# A nanobody against a DUF2591 domain-containing protein

The surface this nanobody covers on its target, a DUF2591 domain-containing protein, spans two helices, the loops that follow them and neighbouring strands. It offers both hydrophobic side chains and backbone groups available for hydrogen bonding.

Target sequence: MSGFVEVKTAELQGMALDWAVTGTGCLTIEQNGLRFDQQHRPTVGGDFEIPYQPSTNWGQGGLLISRFLMDFSCDHTETIGAALCDENGMYLNDHMSYGPTHLIAACRALVTYKTGEWVCIPKELLS

Starting nanobody: QVQLQESGGGLVQAGGSLRLSCAASGNTRGLNFMGWYRQAPGKEREFVAAILSNGNTIYADSVKGRFTISRDNAKNTVYLQMNSLKPEDTAVYYCASITKGYWGQGTQVTVSS

Predicted structure:
């Protein structure tokens, strides 16, 4: 459809990655009041319109890491791997997701597990 | 691999109500972000409402307070309750799995004045 582009989850960053995280439906009650502006930028907190940026904001992304018991690896310089675990410590992902930071890797792992290897993103968020 | 089938469209007088349904079938894993778009003749497709698997809902400003989106996860079905309908709501309504990029074929809603 006009206005959306299919993108590899492994290549998502910035606002596109943040939007994809909202699309997993995994937001906690503490992040209630989800809204999108006309450019599809997500906010939380209702009328307070707090930008939702889990891929760069530790206060937001850290809740996802804790909720999904994420495991991390340091494979190469500035290459962080992330995977989701179940309550018994078993990996939920078939493979780790990677990023230049823990939060980016974690968000990519979550989107991969919940949505898949490909995700449709509003064009406005990719420029 | 996923099929989305809309139903419930039709002709209705202004001020009336309709309830649209969107049944998902096939491999329904990962349908966390479901919603409705609409397209009036000669216009671009526009967002109407969405519901996430956690129950959060998002509405376009033009429909807030009049439309209610809901889902029944046991039936893999999403509903759009449309109240206080206006002629400007006339459009083909499409169900979508927004992040997965699946779309239904659309159902016509016509609101006469």
């Amino acid at each position: 459809m006009s206005g959306f582009v299919e993108v590899k989850t492994a290549e998502l960053q910035g606002m596109a990655l943040d939007w994809a995280v909202t699309g997993t439906g995994c937001l906690t009650i503490e992040q209630n009041g989800l809204r999108f502006d006309q450019q599809h930028r997500p906010t939380v907190g209702g009328d307070f319109e707090i930008p939702y940026q889990p891929s760069t904001n530790w206060g937001q992304g850290g809740l996802l890491i804790s909720r999904f018991l994420m495991d991390f690896s340091c494979d190469h310089t500035e290459t962080i791997g992330a995977a989701l675990c179940d309550e018994n410590g078993m990996y939920l992902n078939d493979h780790m997701s990677y990023g230049p930071t823990h939060l980016i890797a974690a968000c990519r792992a979550l989107v991969t597990y919940k949505t898949g290897e490909w995700v449709c993103i509003p064009k406005e968020l990719l420029s | 691999q996923v099929q989305l089938q809309e139903s419930g469209g039709g002709l209705v007088q202004a001020g009336g109500s309709l309830r649209l349904s969107c049944a998902a079938s096939g491999n329904t894993r990962g349908l966390n972000f479901m919603g409705w778009y609409r397209q009036a003749p000669g216009k671009e497709r526009e967002f109407v409402a969405a519901i996430l698997s956690n129950g959060n809902t998002i509405y376009a400003d033009s429909v807030k307070g009049r439309f209610t989106i809901s889902r029944d996860n046991a039936k893999n079905t999403v509903y759009l309750q449309m109240n206080s309908l206006k002629p400007e709501d006339t459009a083909v309504y499409y169900c979508a799995s927004i992040t997965k990029g699946y779309w239904g074929q659309g159902t016509q809603v016509t609101v006469s004045s």

Numbering runs sequentially along each chain, not by an antibody scheme. All structures and outcomes here are model predictions, unverified by experiment. Each step mutates the template, meaning the best design so far, and is compared with it.

## Step 1: Phe33→Ile, Leu52→Val, Ile58→Leu

Together, Phe33→Ile, Leu52→Val and Ile58→Leu give a large predicted loss in affinity. In the template, CDR1's Phe33 rests against target Trp19, Gly23 and Phe36. In CDR2, Leu52 meets target Gly25, and Ile58 meets target Leu34 and Phe36. The replacements are all hydrophobic but differently shaped, and the variant cannot be placed reliably, so no single mutation can be blamed.

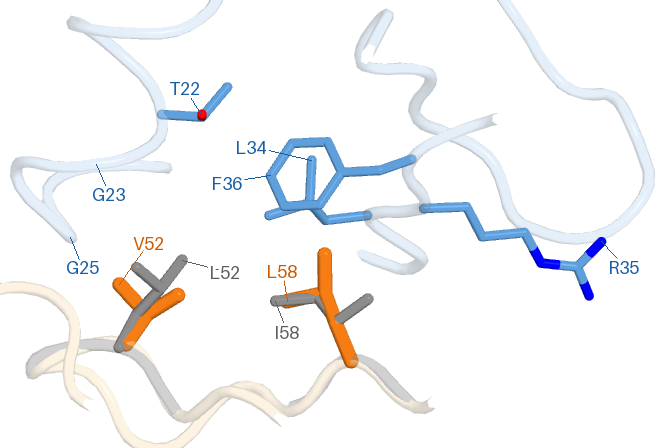
Ile58→Leu and Leu52→Val, overlaid on the template's pose near target Gly25, Leu34 and Phe36, with old side chains gray, new ones orange and target residues blue. These views use one predicted model apiece and draw its polar contacts as dashes; the discussion ignores those that don't recur across predictions.

## Step 2: Phe33→Ile

With Phe33→Ile alone, the complex is predicted to bind far less tightly, and its pose is uncertain. A flat ring can lie close to target Gly23, which has no side chain, while reaching the aromatic Trp19 and Phe36. The smaller, branched isoleucine probably cannot do both.

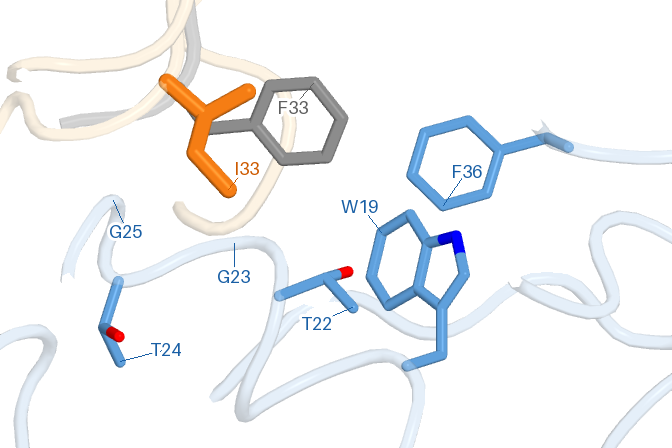
Phe33→Ile, overlaid on the template's pose beside target Trp19, Gly23 and Phe36.

## Step 3: Leu31→Ile, Leu52→Phe, Ile58→Val

Introducing Leu31→Ile, Leu52→Phe and Ile58→Val loosens the predicted grip. Binder Leu31 in CDR1 has no stable contact to lose, whereas the other mutations alter the CDR2 side chains facing target Gly25, Leu34 and Phe36. Without a dependable pose, their effects cannot be separated.

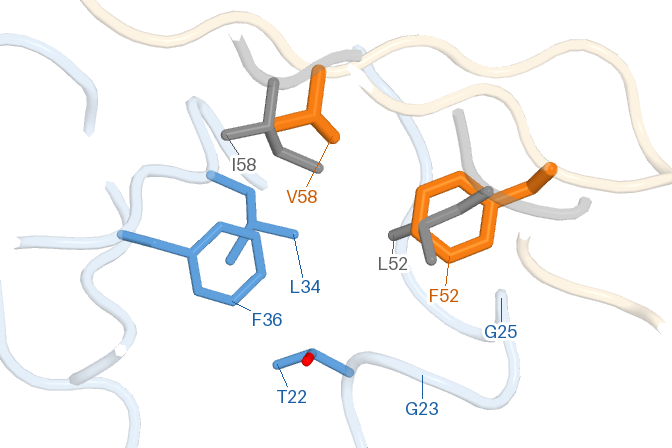
Leu52→Phe and Ile58→Val near target Gly25, Leu34 and Phe36.

## Step 4: Leu52→Gln, Ser53→Asp, Lys100→Leu

The variant with Leu52→Gln, Ser53→Asp and Lys100→Leu is expected to bind much more weakly. Binder position 52 turns polar, and Ser53, which grazes target Thr24 and Gly25, gives way to a negative charge. In CDR3, leucine lacks the amine that lets Lys100 hydrogen-bond to the backbone of target Thr115. Any of these could matter, and the pose is unresolved.

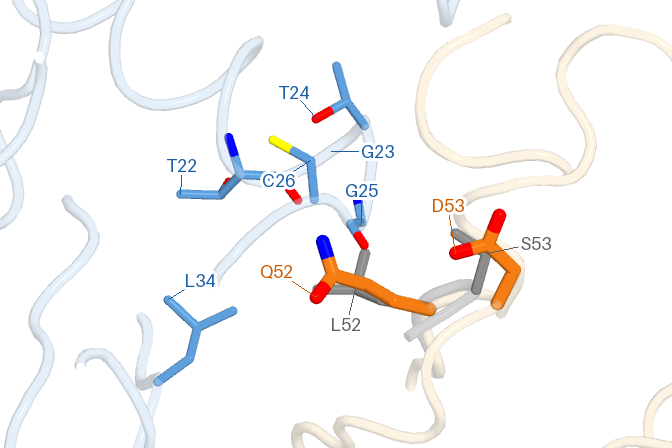
Leu52→Gln and Ser53→Asp, overlaid on the template's pose near target Thr24 and Gly25.

## Step 5: Leu52→Val

On its own, Leu52→Val sends predicted affinity sharply down and leaves no trustworthy pose. Valine is shorter than leucine and branches closer to the backbone. The fit against target Gly25 therefore seems to depend on reach and shape as well as hydrophobicity.

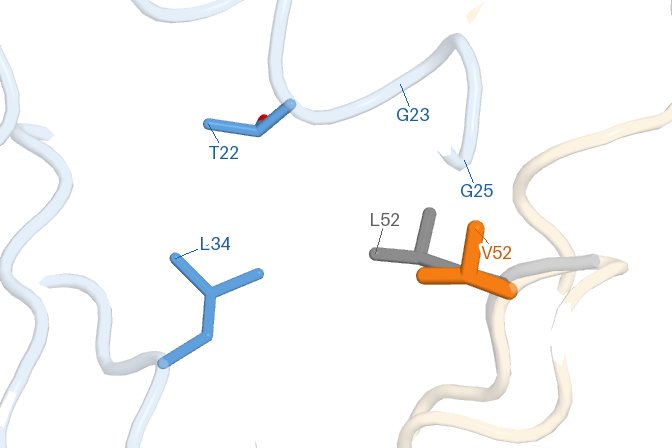
Leu52→Val near target Thr22, Gly23 and Gly25.

## Step 6: Ser53→Tyr, Ile98→Tyr

Pairing Ser53→Tyr with Ile98→Tyr causes a large computed loss in affinity. CDR3's Ile98 normally nestles against target Phe4 and Trp19, while binder Ser53 lies at the edge of target Thr24 and Gly25. A bulky ring might crowd either site, but the placement is too uncertain to say which.

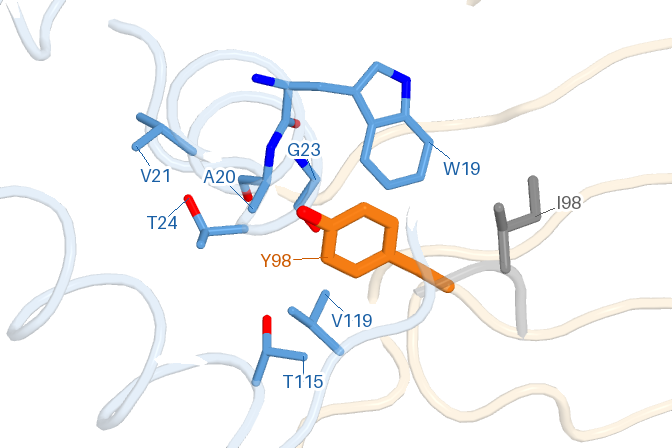
Ile98→Tyr, overlaid on the template's pose near target Trp19, Thr115 and Val119.

## Step 7: Leu52→Tyr, Lys100→Tyr

The complex carrying Leu52→Tyr and Lys100→Tyr is predicted to be far less tight. Rigid rings replace both the leucine against target Gly25 and the flexible lysine that reaches the backbone of target Thr115. No convincing pose emerges, and either mutation could be responsible.

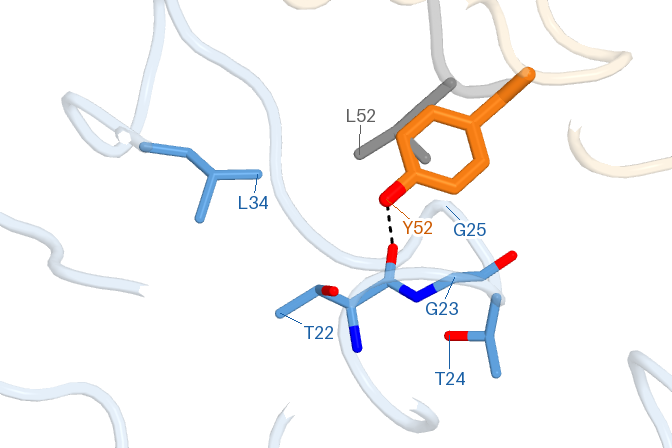
Leu52→Tyr near target Gly23, Thr24 and Gly25.

## Step 8: Leu52→Phe, Asn56→Ser

Adding Leu52→Phe and Asn56→Ser weakens the modelled grip, with the pose again in doubt. CDR2's Asn56 only brushes target Leu27 and Asn32. Because this variant shares Leu52→Phe with step 3, a poor fit of the ring near target Gly25 is a plausible, unisolated cause.

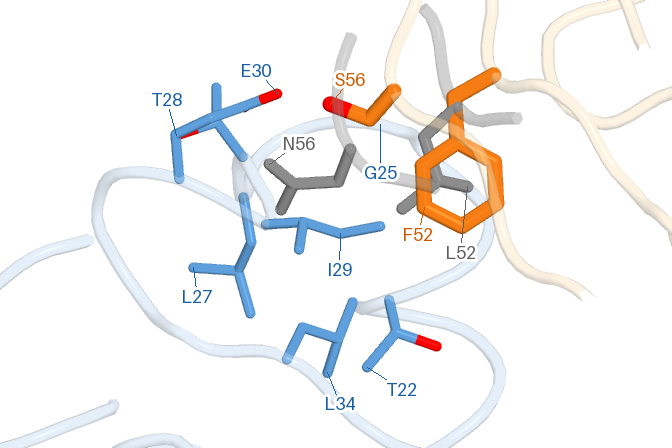
Leu52→Phe and Asn56→Ser near target Gly25, Leu27 and Leu34.

## Step 9: Gly30→Ser, Ser53→Asp, Ile58→Val

With Gly30→Ser, Ser53→Asp and Ile58→Val, predicted binding is on par with the template's, which is retained. Like the glycine, CDR1's Ser30 only skims target Lys114. Binder Asp53 makes no lasting contact, while Val58 keeps target Leu34 and Phe36 and adds Arg35. Elsewhere, binder Asn32 loses its packing with target Thr24, and framework Trp103 leaves target Met1. Since Asp53 is tolerated here, step 4's loss more likely came from its companions.

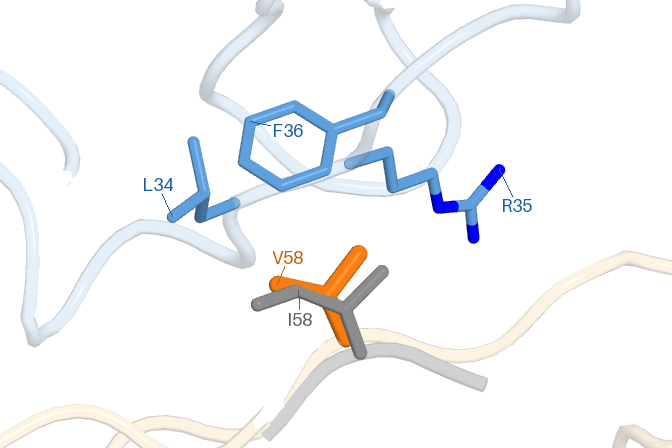
Ile58→Val beside target Leu34, Arg35 and Phe36.

## Step 10: Ile58→Val

Ile58→Val alone leaves computed affinity essentially flat, so the template stays. Valine preserves the hydrophobic contact with target Leu34 and Phe36 and again touches Arg35. Isoleucine's extra carbon appears dispensable.

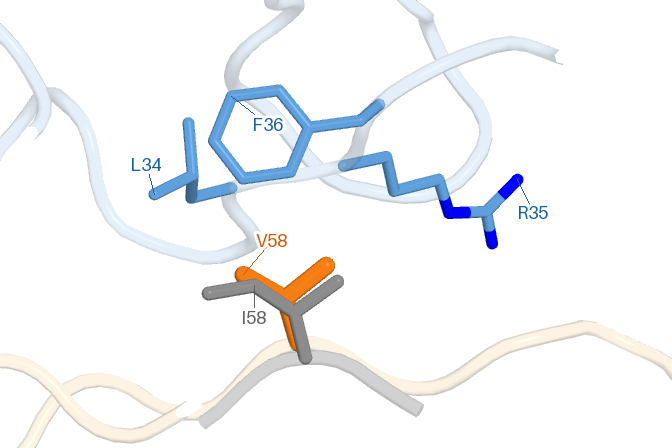
The single mutation Ile58→Val with target Leu34, Arg35 and Phe36.

## Step 11: Gly30→Trp

Gly30→Trp yields a predicted gain in affinity, and this variant becomes the template. Where glycine merely grazed target Lys114, the broad indole ring now lies against Thr115, at the end of a helix. Neighbouring binder Arg29 also gains a hydrogen bond to the backbone of target Tyr113. The ring probably covers unused surface and may help position CDR1.

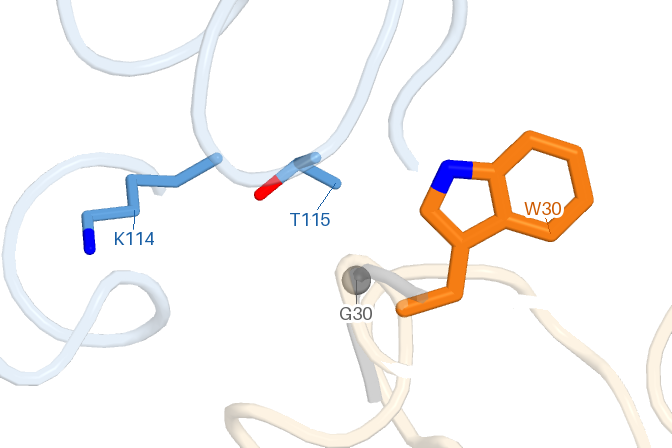
Gly30→Trp beside target Lys114 and Thr115.

## Step 12: Lys100→Tyr

The Lys100→Tyr complex is modelled as binding far less tightly, with no reliable pose. In the present template, Lys100 lies along target Thr115 and hydrogen-bonds to the backbones of Thr115 and Trp118. A flexible chain tipped with an amine suits backbone carbonyls, and tyrosine probably cannot reproduce that arrangement.

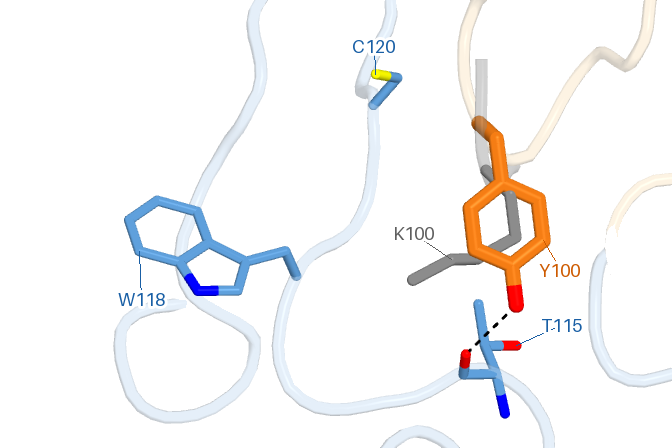
Lys100→Tyr near target Thr115, Trp118 and Cys120.

## Step 13: Asn54→His

Placing Asn54→His in CDR2 greatly loosens the predicted grip. Histidine still touches target Gly25 but loses asparagine's hydrogen bond to its backbone. The ring may be too bulky to bring a polar atom into position against this loop.

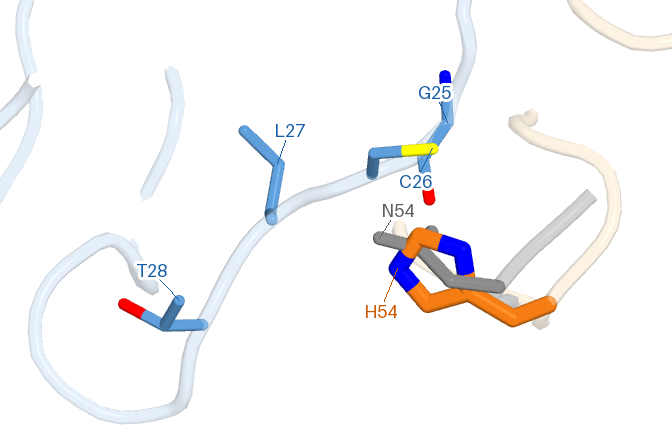
Asn54→His beside target Gly25, Cys26 and Leu27.

## Step 14: Asn32→Ser, Asn54→His, Thr57→Val

Expected binding with Asn32→Ser, Asn54→His and Thr57→Val is much weaker, and the pose is undetermined. Binder Asn32 normally contacts target Thr24 and hydrogen-bonds to the backbone of Lys114, which the shorter serine might not reach. Binder Thr57 has only a glancing contact with target Leu34. Asn54→His is already costly alone, so little can be concluded about the other two.

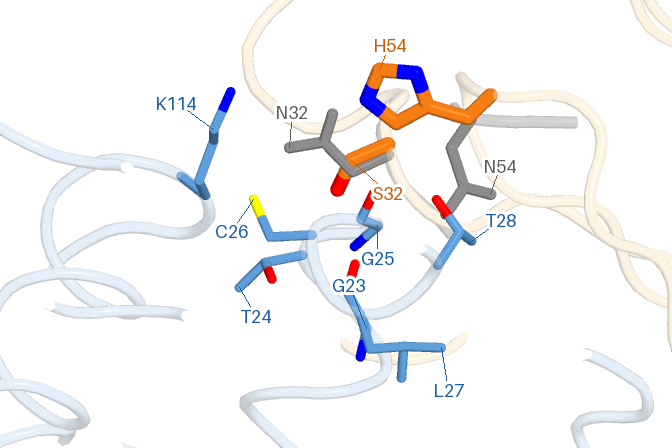
Asn54→His and Asn32→Ser, overlaid on the template's pose near target Thr24, Gly25 and Lys114.

## Step 15: Leu52→Ile, Lys100→Gln

Leu52→Ile with Lys100→Gln brings predicted affinity steeply down. Binder Leu52 covers target Thr22, Gly23 and Gly25 in this template, but isoleucine meets target Phe36 instead. Binder Gln100 keeps the contacts with target Thr115 but loses the hydrogen bond to Trp118.

The disturbance spreads: binder Phe33 leaves target Phe36, and binder Arg29 and Asn54 lose their hydrogen bonds to target Tyr113 and Gly25, respectively. Even these conservative mutations seem to unsettle the interface, though their shares are unknown.

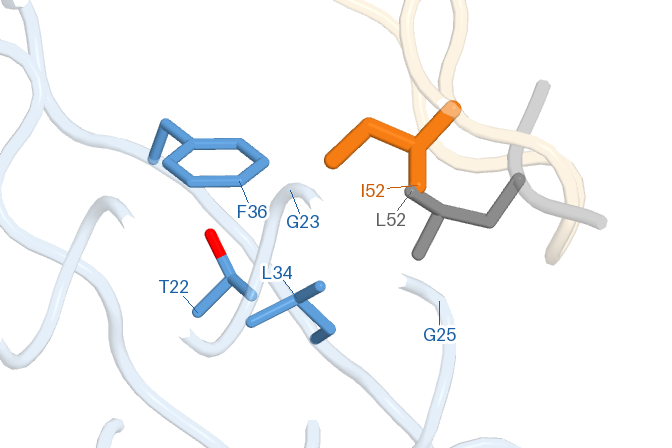
Leu52→Ile near target Thr22, Gly23, Gly25 and Phe36.

## Step 16: Ile58→Val, Thr99→Ser

Combining Ile58→Val and Thr99→Ser gives a computed gain in affinity, and both enter the template. Binder Val58 again adds target Arg35 to Leu34 and Phe36. CDR3's Ser99 keeps the backbone-to-backbone hydrogen bond with target Cys120 but, lacking threonine's methyl group, no longer packs against Trp19 and Val119. These contacts do not readily explain the gain, and neither mutation is tested alone on this template.

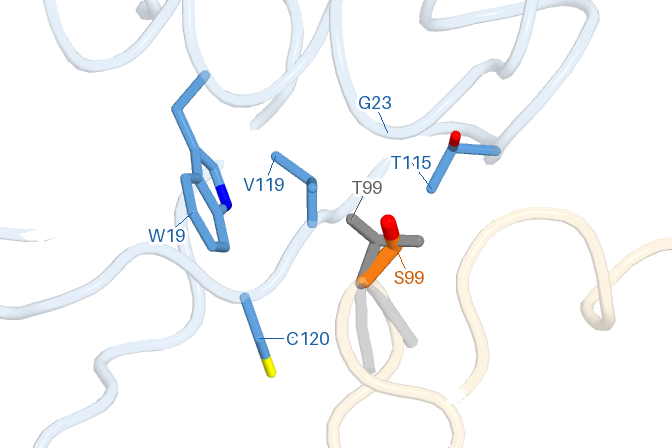
Thr99→Ser near target Trp19, Val119 and Cys120.

## Step 17: Thr28→Ile, Asn54→Asp, Ser99→Thr

With Thr28→Ile, Asn54→Asp and Ser99→Thr, the complex is predicted to bind more tightly, and all three are carried forward. CDR1 position 28 makes no stable contact before or after. Binder Asn54 hydrogen-bonds to the backbones of target Gly25 and Leu27. Asp54 bonds to Gly25 through its own backbone, hydrogen-bonds to the backbones of Cys26 and Leu27, and nestles against Gly25 and Leu27. A compact carboxylate is a natural partner for a loop's backbone NH groups.

Restoring binder Thr99 recovers the packing with target Trp19 and Val119, and binder Asn56 now meets target Leu34. Meanwhile, framework Tyr37 loses target Phe4 and His40, and binder Val58 loses target Arg35. Asp54 is a plausible contributor, but the gain belongs to the set.

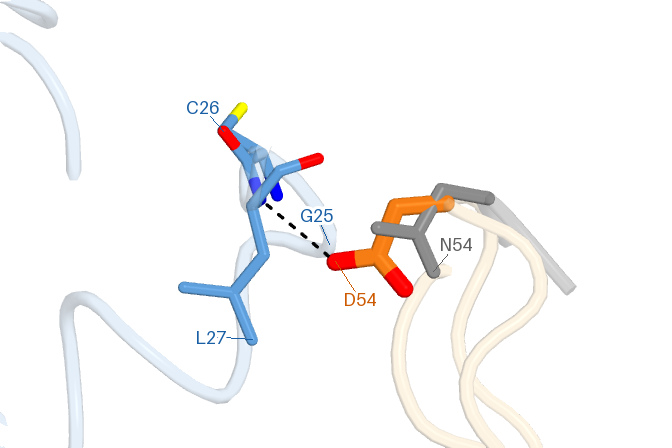
Asn54→Asp beside target Gly25, Cys26 and Leu27.

## Step 18: Phe33→Asn

Phe33→Asn greatly weakens the modelled grip, and the variant finds no definite pose. A small polar amide replaces the ring against target Trp19, Gly23 and Phe36. Together with step 2, this suggests that the patch needs a broad hydrophobic face.

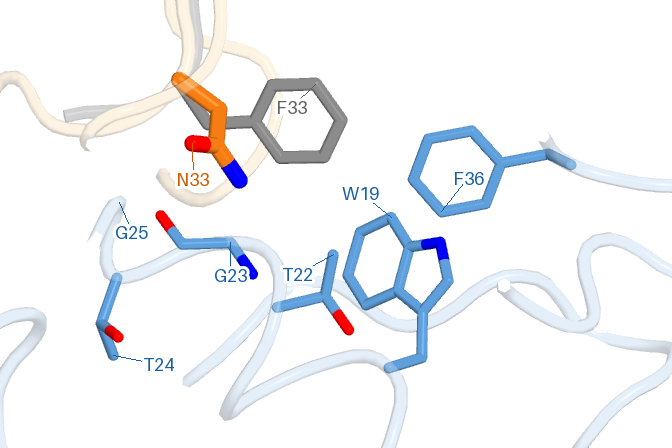
Phe33→Asn, overlaid on the template's pose beside target Trp19, Gly23 and Phe36.

## Step 19: Ile98→Phe

Predicted binding of the Ile98→Phe variant is weaker than the template's. Isoleucine fits closely against target Phe4 and Trp19, whereas phenylalanine only skims them, along with Met1 and Cys120. Despite its aromatic neighbours, this site seems to favor a compact aliphatic side chain.

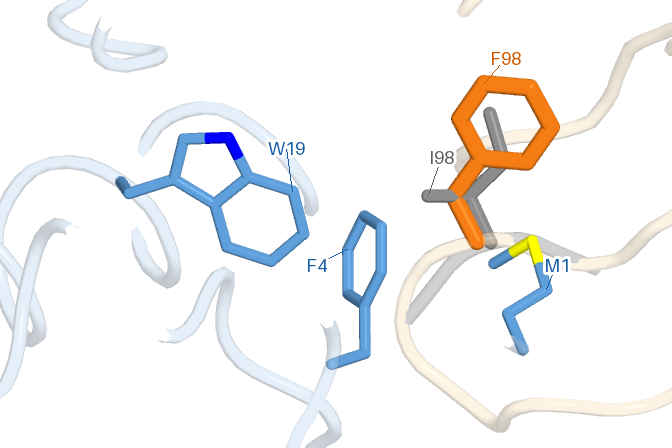
Ile98→Phe near target Met1, Phe4 and Trp19.

## What this target wants from a binder

The best design comes from step 17 and differs from the start by Thr28→Ile, Gly30→Trp, Asn54→Asp and Ile58→Val. It is predicted to bind far better than the starting nanobody, and its interface is modelled with confidence.

Final nanobody: QVQLQESGGGLVQAGGSLRLSCAASGNIRWLNFMGWYRQAPGKEREFVAAILSDGNTVYADSVKGRFTISRDNAKNTVYLQMNSLKPEDTAVYYCASITKGYWGQGTQVTVSS

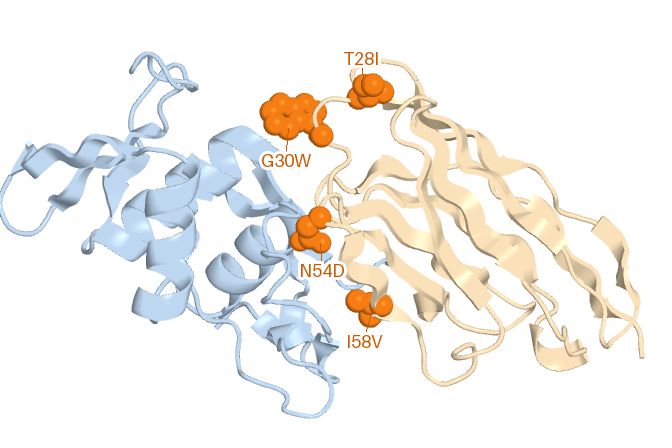
The final complex, with the target pale blue, the binder pale orange and side chains that differ from the start as orange spheres.

The predictions favor hydrophobic side chains of particular shapes. Binder Phe33 supplies a ring for target Trp19, Gly23 and Phe36, Leu52 fits over target Gly23 and Gly25, and Ile98 meets target Phe4 and Trp19. Binder position 58 accepts valine or isoleucine against target Leu34 and Phe36. The one gain traced to a single mutation comes from binder Trp30, which in the final design covers target Lys114, Thr115 and Gly116.

The favored polar contacts address the target's backbone. Binder position 54 suits a compact aspartate or asparagine at the Gly25–Leu27 loop, and position 100 suits a lysine reaching target Thr115 and Trp118. Binder Arg29 and Asn32 bond to target Tyr113 and Lys114, respectively. At binder position 99, threonine and serine both preserve the backbone pairing with target Cys120.

The predictions argue against giving up the binder's ring at 33, replacing Leu52 even conservatively, or putting rings at 54, 98 or 100. They favor preserving those close fits and adding contact at a lightly engaged edge, as at position 30.